The target is an SCP domain-containing protein from Lithodesmiaceae.

Target sequence: MMTLSEHLVRPSESNMNDNFSPRSKSLPGTWYYSSNHILINDERVERKISPLTRRRDLDEKAREQAEMMANDQKLYYEDPNILTENLSPSHRWLGENVARGKSIRHVHAKLMESTADRANIIDNRFNFMGIGTARGKDGKLYICQLFLG

Starting binder sequence: DAERARRLRAVFRYIEVLPPERQAKYRRIVARLAERLRRGASPDEVAHEALPLLDDDDDEDFLDYFGGVVLGGSDPEDYRGVGAEEARAAALQ

Computed backbone of the complex, before any changes:
């Protein structure tokens, strides 16, 4: 089904809060790792599109979504306003891909076969991504990819 | 450096709680990738090299743990990715 890739999402005109919180431990690099971002950026670089930068706040939102889907054993999109609540800085574009499968590699292949999901992965309007994963009791890996630009 | 060494030790302890049939494979892969890091490869370069070496569906949780703890900077005690229960058990050894 169609992704949320073409929604224009803006924070309200009130003060935009900087939701950045220092990590509880001074860790370098990304907070949550997933091999998915390597596969996404390989697709973009192959097509001469800038790689996306992972953001910790987007990873947290994506993980919350993946955990809910894994617990429900069901794929669904989240309200764009909930996904972007308290995110900083402002943005114009939001995309969400959701999937489940036996591995990141399997899920990536399925997403690239979907016109709507592939469009998010290779869209040059995005600059940032968040990746969340969770394993369901069905043994499947549930994945949420967020794209922001 | 000392922080990388600490994280690599956590990865080797994680390997020890896995099924024996996977331990030899993962020890060899980690040793290879750690050497790449020591010689100056970037975390993304090493992640890219790890993907084809850990290409089995059963390797997914380990790849996520190694990536998070060694490449992504997650503290082993705070790791919250896939396989977190095994990671916490390993950290308490």
């Amino acid at each position: 089904m169609m992704t949320l890739s073409e929604h224009l999402v803006r924070p309200s005109e009130s003060n935009m809060n900087d939701n950045f919180s220092p990590r509880s431990k001074s860790l370098p690099g990304t907070w949550y790792y997933s091999s998915n971002h390597i596969l996404i950026n390989d697709e973009r670089v192959e097509r001469k599109i800038s790689p996306l930068t992972r953001r910790r706040d987007l990873d947290e939102k994506a993980r919350e979504q993946a955990e809910m889907m894994a617990n429900d054993q069901k794929l669904y999109y989240e309200d764009p306003n909930i996904l972007t609540e308290n995110l900083s800085p402002s943005h114009r574009w939001l995309g969400e891909n959701v999937a489940r499968g036996k591995s990141i590699r399997h899920v990536h292949a399925k997403l690239m076969e979907s016109t709507a999901d592939r469009a998010n992965i290779i869209d040059n309007r995005f600059n940032f991504m968040g990746i969340g994963t969770a394993r369901g009791k069905d043994g499947k890996l549930y994945i949420c990819q967020l794209f922001l630009g | 450096d000392a922080e990388r060494a600490r994280r690599l030790r956590a990865v080797f302890r994680y390997i020890e709680v896995l099924p024996p049939e996977r331990q030899a494979k993962y020890r060899r892969i980690v040793a290879r990738l750690a050497e790449r890091l020591r010689r100056g490869a970037s975390p993304d370069e090493v992640a890219h090299e790890a993907l084809p070496l850990l290409d089995d569906d059963d390797d997914e949780d380990f790849l996520d743990y190694f990536g998070g703890v060694v490449l992504g900077g997650s503290d082993p005690e705070d790791y919250r990715g896939v396989g977190a229960e095994e990671a916490r058990a390993a950290a308490l050894q």

All structures and outcomes here come from a structure prediction model, and real binding may differ.

## E60M and D64F

What happens when two acidic residues in the binder's helix 4 turn hydrophobic? The E60M and D64F mutant scores far below the starting design. Glu60 originally hydrogen-bonds to the backbone of target Ile104 and rests against Ile104 and Leu141, while Asp64 grazes target Tyr33 and Ser34. The mutant cannot be placed reliably. Methionine's inability to keep that hydrogen bond may contribute, though either mutation could be responsible.

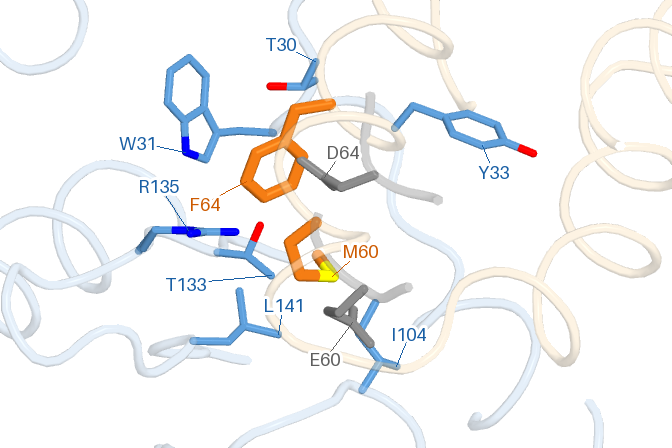
E60M and D64F near target Tyr33, Ile104 and Leu141, with old side chains gray, new ones orange and target residues blue. Throughout, dashed lines are the polar contacts of just the one model drawn; the description keeps to bonds found in a majority of the models.

## G68P and R80A

How does a proline in helix 4 fare alongside a shortened loop residue? G68P with R80A is predicted to be strongly deleterious. Binder Gly68 lies at the edge of target Tyr33, and Arg80 leans on target Tyr32. The mutant has no dependable pose, perhaps because proline distorts the helix or alanine gives up arginine's reach.

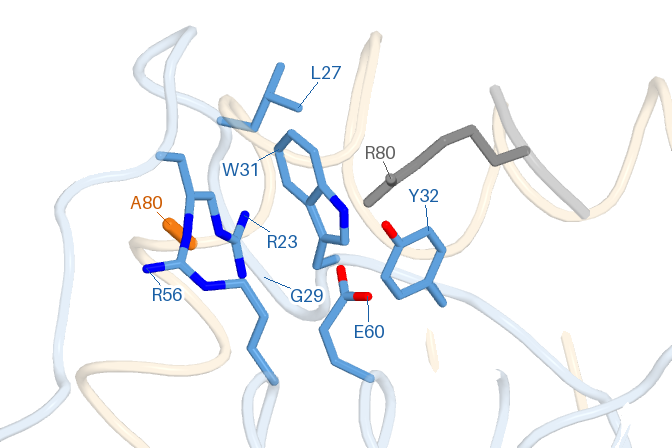
R80A, overlaid on the earlier pose, near target Trp31, Tyr32 and Glu60.

## G68V and D75L

What about valine at position 68, paired with a loop leucine? G68V and D75L score far below the running best, still the starting design. Gly68 only brushes target Tyr33, Asp75 has no consistent partner, and the mutant's placement is uncertain. Valine's branched side chain may fit this helix poorly, or the loop may need its aspartate.

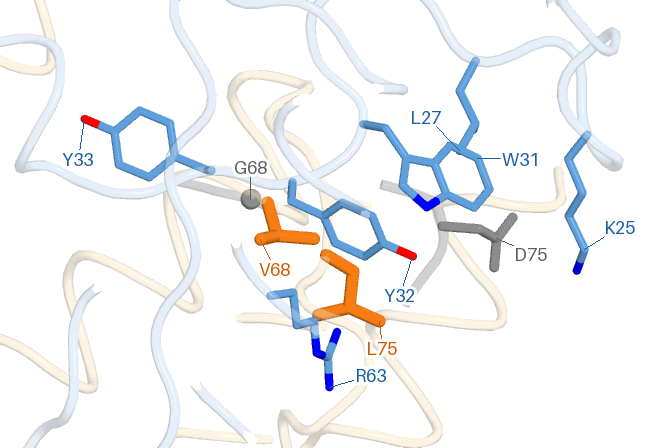
G68V and D75L, overlaid on the earlier pose, near target Trp31, Tyr32 and Tyr33.

## G72L and D75F

Can the end of helix 4 and the following loop take hydrophobic bulk? The prediction for G72L with D75F is strongly deleterious. Binder Gly72 skims target Trp31 beforehand, and no trustworthy pose emerges afterward. Glycine often ends helices with backbone angles that other residues find awkward, which may matter here.

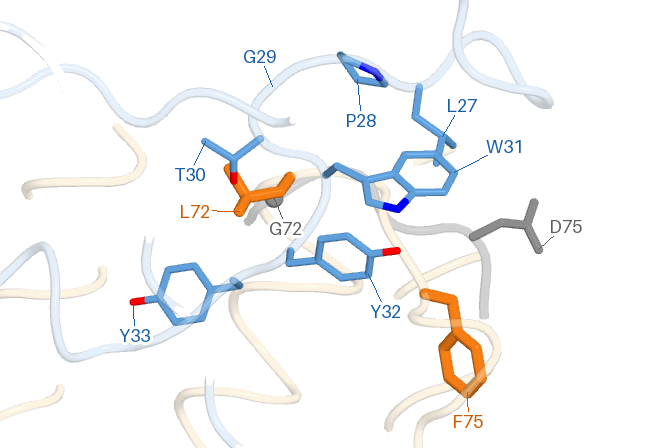
G72L and D75F, overlaid on the earlier pose, near target Pro28, Trp31 and Tyr33.

## A47Y and E77Q

Is there room for a larger residue on helix 3? With A47Y and E77Q, the mutant scores below the running best. Binder Ala47 nestles against target Tyr33 and Ile38, whereas Glu77 makes no lasting contact. Tyrosine may crowd a space suited to a methyl group, but the new pose is too uncertain to tell.

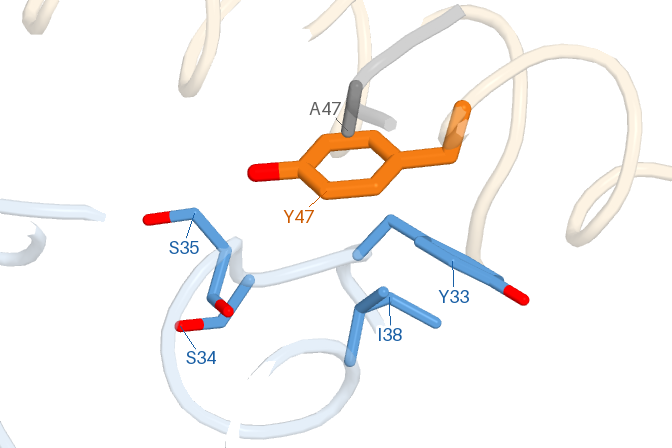
A47Y beside target Tyr33, Ser35 and Ile38.

## L71E and D75S

What if helix 4 gains a negative charge and the loop loses one? L71E plus D75S is predicted to be highly deleterious. Binder Leu71 has only a glancing contact with target Tyr33, and the mutant finds no convincing position, so contacts explain little. Every mutant replacing Asp75 has fared badly, suggesting a role in shaping the loop, although each carries another mutation.

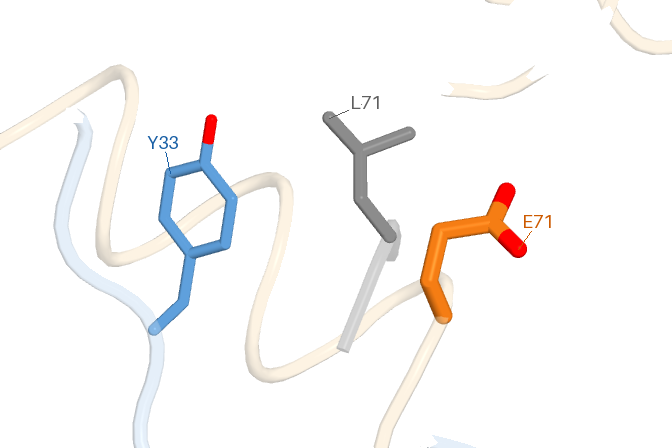
L71E, overlaid on the earlier pose, beside target Tyr33.

## D55P and G67L

How do a loop proline and a helix 4 leucine work together? D55P and G67L score above the starting design, and both enter the running best. Where Gly67 hardly reaches target Tyr33, Leu67 sits against Tyr33 and Ser35. Pro55, like the aspartate, merely grazes target Arg105. The binder shifts, and its Glu60 loses contact with target Leu141. Leucine plausibly fills space and steadies the helix, though proline may also help by stiffening the loop.

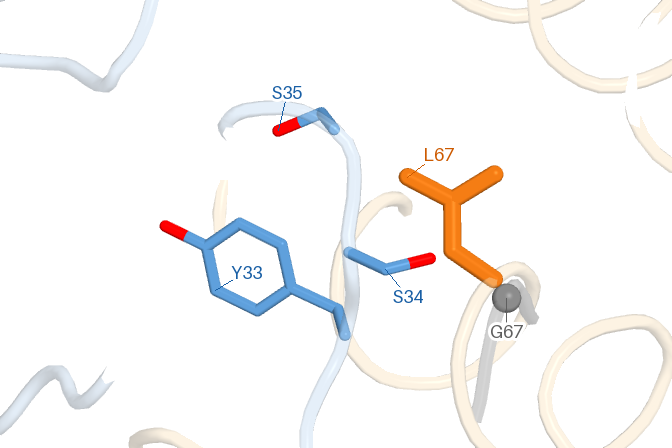
G67L beside target Tyr33, Ser34 and Ser35.

## P43D and G72L

What does leucine at position 72 do with a different partner? P43D with G72L is predicted to be deleterious. Neither residue at binder position 43 engages the target steadily. Gly72 now skims target Thr30, and Leu72 instead presses on Tyr33, but the pose moves and binder Val82 leaves target Leu141. The new contact may not repay that rearrangement.

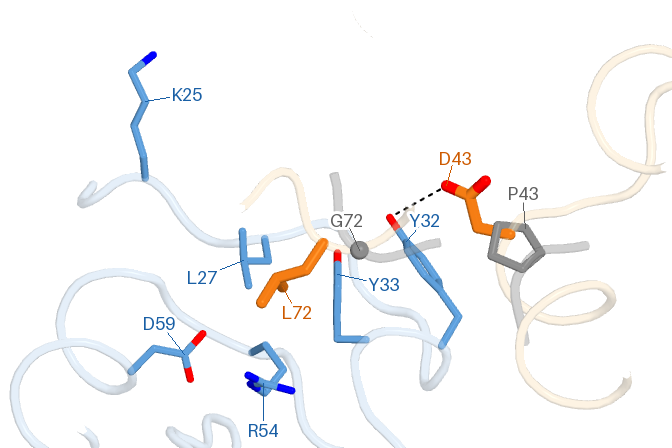
G72L and P43D with target Tyr32, Tyr33 and Arg54.

## G68A and S74E

What comes of adding a methyl group at position 68 and an acid at 74? The G68A and S74E mutant scores far above the running best and replaces it. Contacts hardly account for this: Ala68 still only brushes target Tyr33, and position 74 trades a faint contact with target Tyr32 for one with Arg56. Alanine may stabilize the helix where proline and valine would not, and glutamate may suit the nearby positive charge.

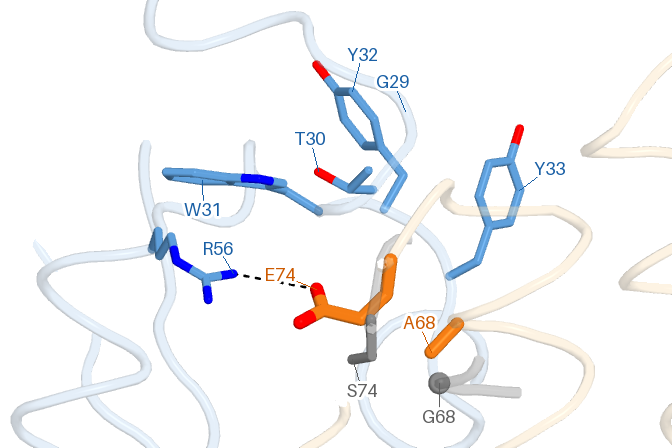
S74E and G68A near target Tyr32, Tyr33 and Arg56.

## G72F and V82D

Does an aromatic ring at position 72 go with an acid at 82? G72F and V82D together are predicted to be strongly deleterious. Phe72 meets target Ser34, while Asp82 gives up valine's contact with target Thr133. In the shifted pose, binder Asp61 loses its salt bridge to target Arg135, and Leu67 and Leu71 come away from target Tyr33. Either the bulk or the charge could be displacing the binder.

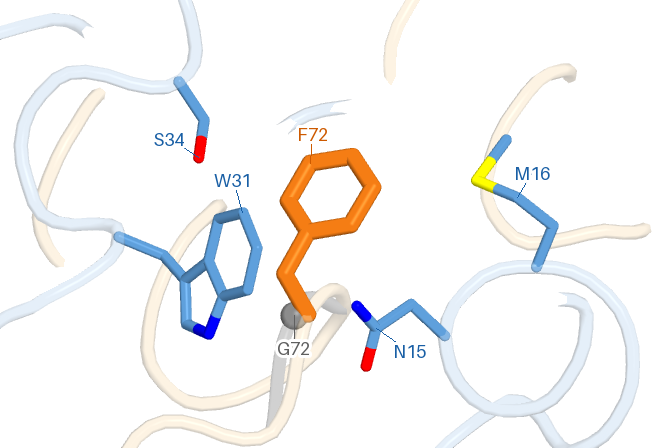
G72F, with the old binder overlaid on the new pose, near target Trp31 and Ser34.

## H48R and D57P

What follows from changing two polar contacts at once? H48R with D57P scores far below the running best. His48 touches target Ile38 and hydrogen-bonds to Asp42, whereas Arg48 offers only a salt bridge to Asp42. Pro57 stays against target Ser103 but loses aspartate's hydrogen bond to it and salt bridge to Lys102. These losses apparently outweigh packing gained elsewhere.

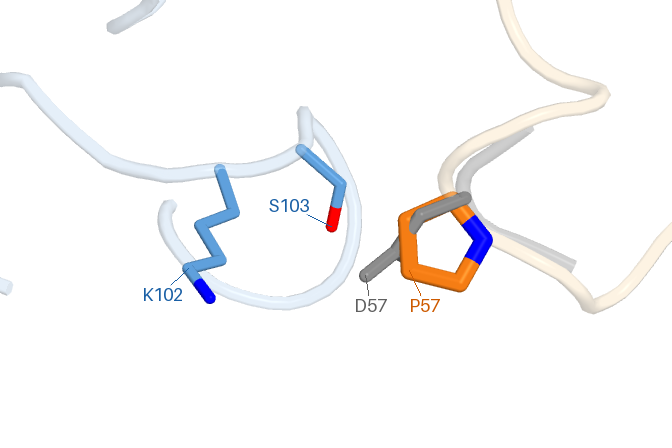
D57P beside target Lys102 and Ser103.

## G73H and V82D

How does Asp82 fare with a loop histidine instead? G73H and V82D score far below the running best. His73 reaches target Tyr33, a contact glycine lacks, and position 82 swaps target Thr133 for a salt bridge with Lys25. As the binder moves, its Asp61 exchanges target Arg135 for Arg23, and Leu67 loses target Ser34 and Ile38. The new contacts seem poor substitutes for the old.

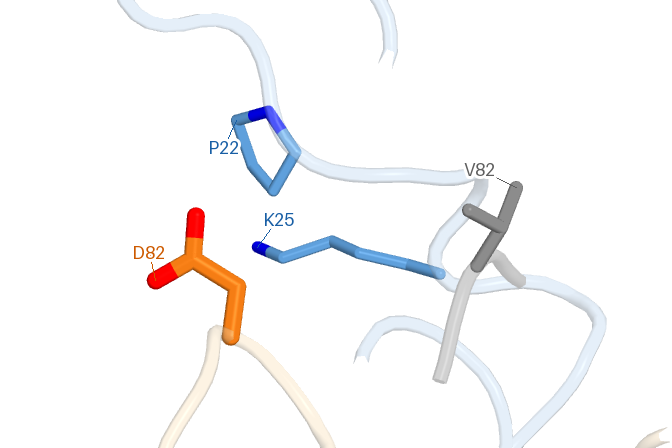
V82D, with the old binder overlaid on the new pose, near target Pro22 and Lys25.

## E74L and R80N

What if two loop residues lose their charges? E74L with R80N is predicted to be highly deleterious. Contacts change too little to explain it: Leu74 remains on the fringe of target Arg56, and Asn80 keeps arginine's contact with target Arg63, adding a backbone hydrogen bond. Glutamate's attraction to Arg56 may be missed, or Arg80 may matter despite sitting near a like charge.

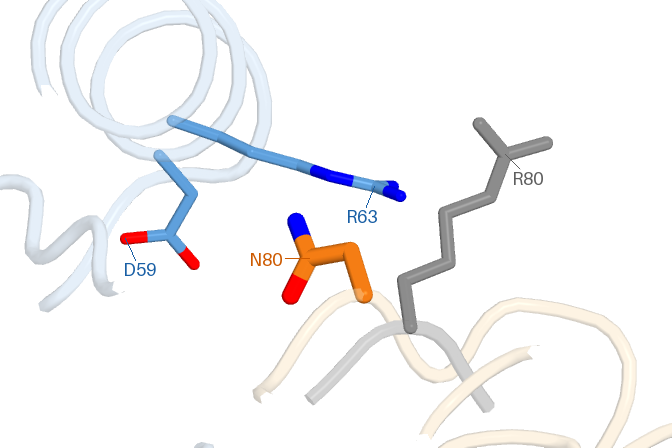
R80N near target Asp59 and Arg63.

## P43Y and V82P

What happens when helix 3 loses a proline and the loop gains one? P43Y with V82P is predicted to be beneficial, and both mutations are kept. Pro43 by now rests on target Tyr33, while Tyr43 lies against Pro28 and Tyr32, rings well suited to an aromatic neighbor. Pro82 only skims target Thr133 and Ile104. Binder Ala47 gains target Tyr32, His48 settles against Asp42, and Glu74 forms a salt bridge with Arg54, although Leu67 and Leu71 lose Tyr33. Tyrosine's packing and a stiffer loop could both contribute.

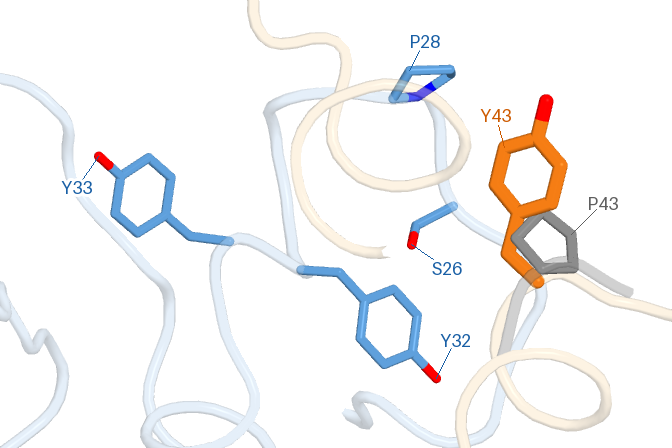
P43Y near target Pro28, Tyr32 and Tyr33.

## H48M and L54F

How does a methionine on helix 3 fare with a phenylalanine in the loop that follows? The H48M and L54F mutant scores far below the running best. Met48 still touches target Ile38, but gives up histidine's packing and hydrogen bond with target Asp42. Phe54 keeps the backbone hydrogen bond that leucine makes to target Arg105. Elsewhere, binder Tyr43 and Ala47 come away from target Tyr32, and binder Asp64 from target Ser34, while binder Asp44 picks up target Tyr33 and binder Glu60 forms a salt bridge with target Arg105. Both replacements for His48 appear in poorly scoring mutants, which suggests that histidine is well suited to reaching Ile38 and Asp42 at once, though the phenylalanine may share the blame here.

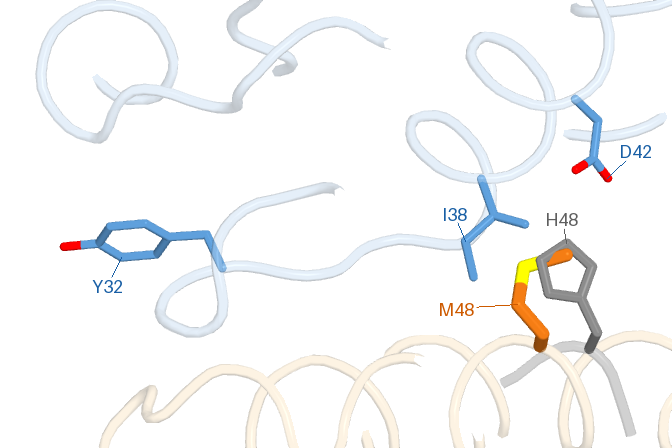
H48M near target Tyr32, Ile38 and Asp42.

## What this target wants

The best design overall carries P43Y, D55P, G67L, G68A, S74E and V82P. It scores far above the start and has a confidently predicted interface.

Final binder sequence: DAERARRLRAVFRYIEVLPPERQAKYRRIVARLAERLRRGASYDEVAHEALPLLPDDDDEDFLDYFLAVVLGGEDPEDYRGPGAEEARAAALQ

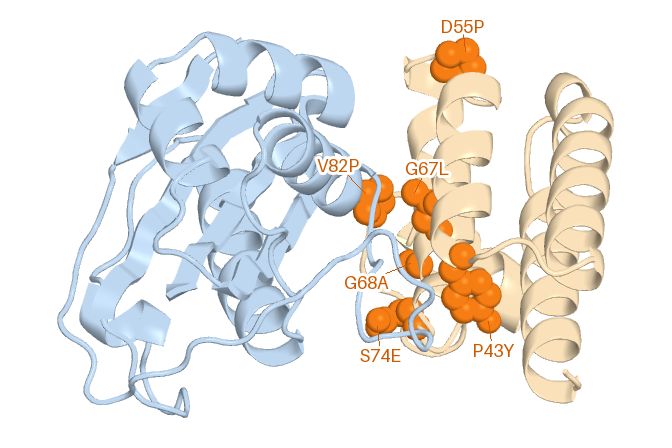
The final complex, with the target pale blue, the binder pale orange and side chains that differ from the start as orange spheres.

The predictions favor close packing along the target's stretch from Pro28 to Ile38. On the binder, that means an aromatic residue at 43, leucines at 51 and 67, and small alanines at 47 and 68.

They also favor matched polar groups. Binder Asp44 hydrogen-bonds to target Tyr32, His48 to Asp42, Asp64 to Ser35, and Glu60 to the backbone of Ile104 and Arg105. Binder acids meet the target's positive charges, with Asp57 at Lys102, Asp61 at Arg135, and Glu74 at Arg54 and Arg56.

The predictions disfavor mutants with bulk at binder positions 47 or 72, proline or valine at 68, aspartate at 82, or replacements for the binder's His48, Asp57, Glu60, Asp75 or Arg80. Because every mutation comes in a pair, these preferences at single positions remain inferences.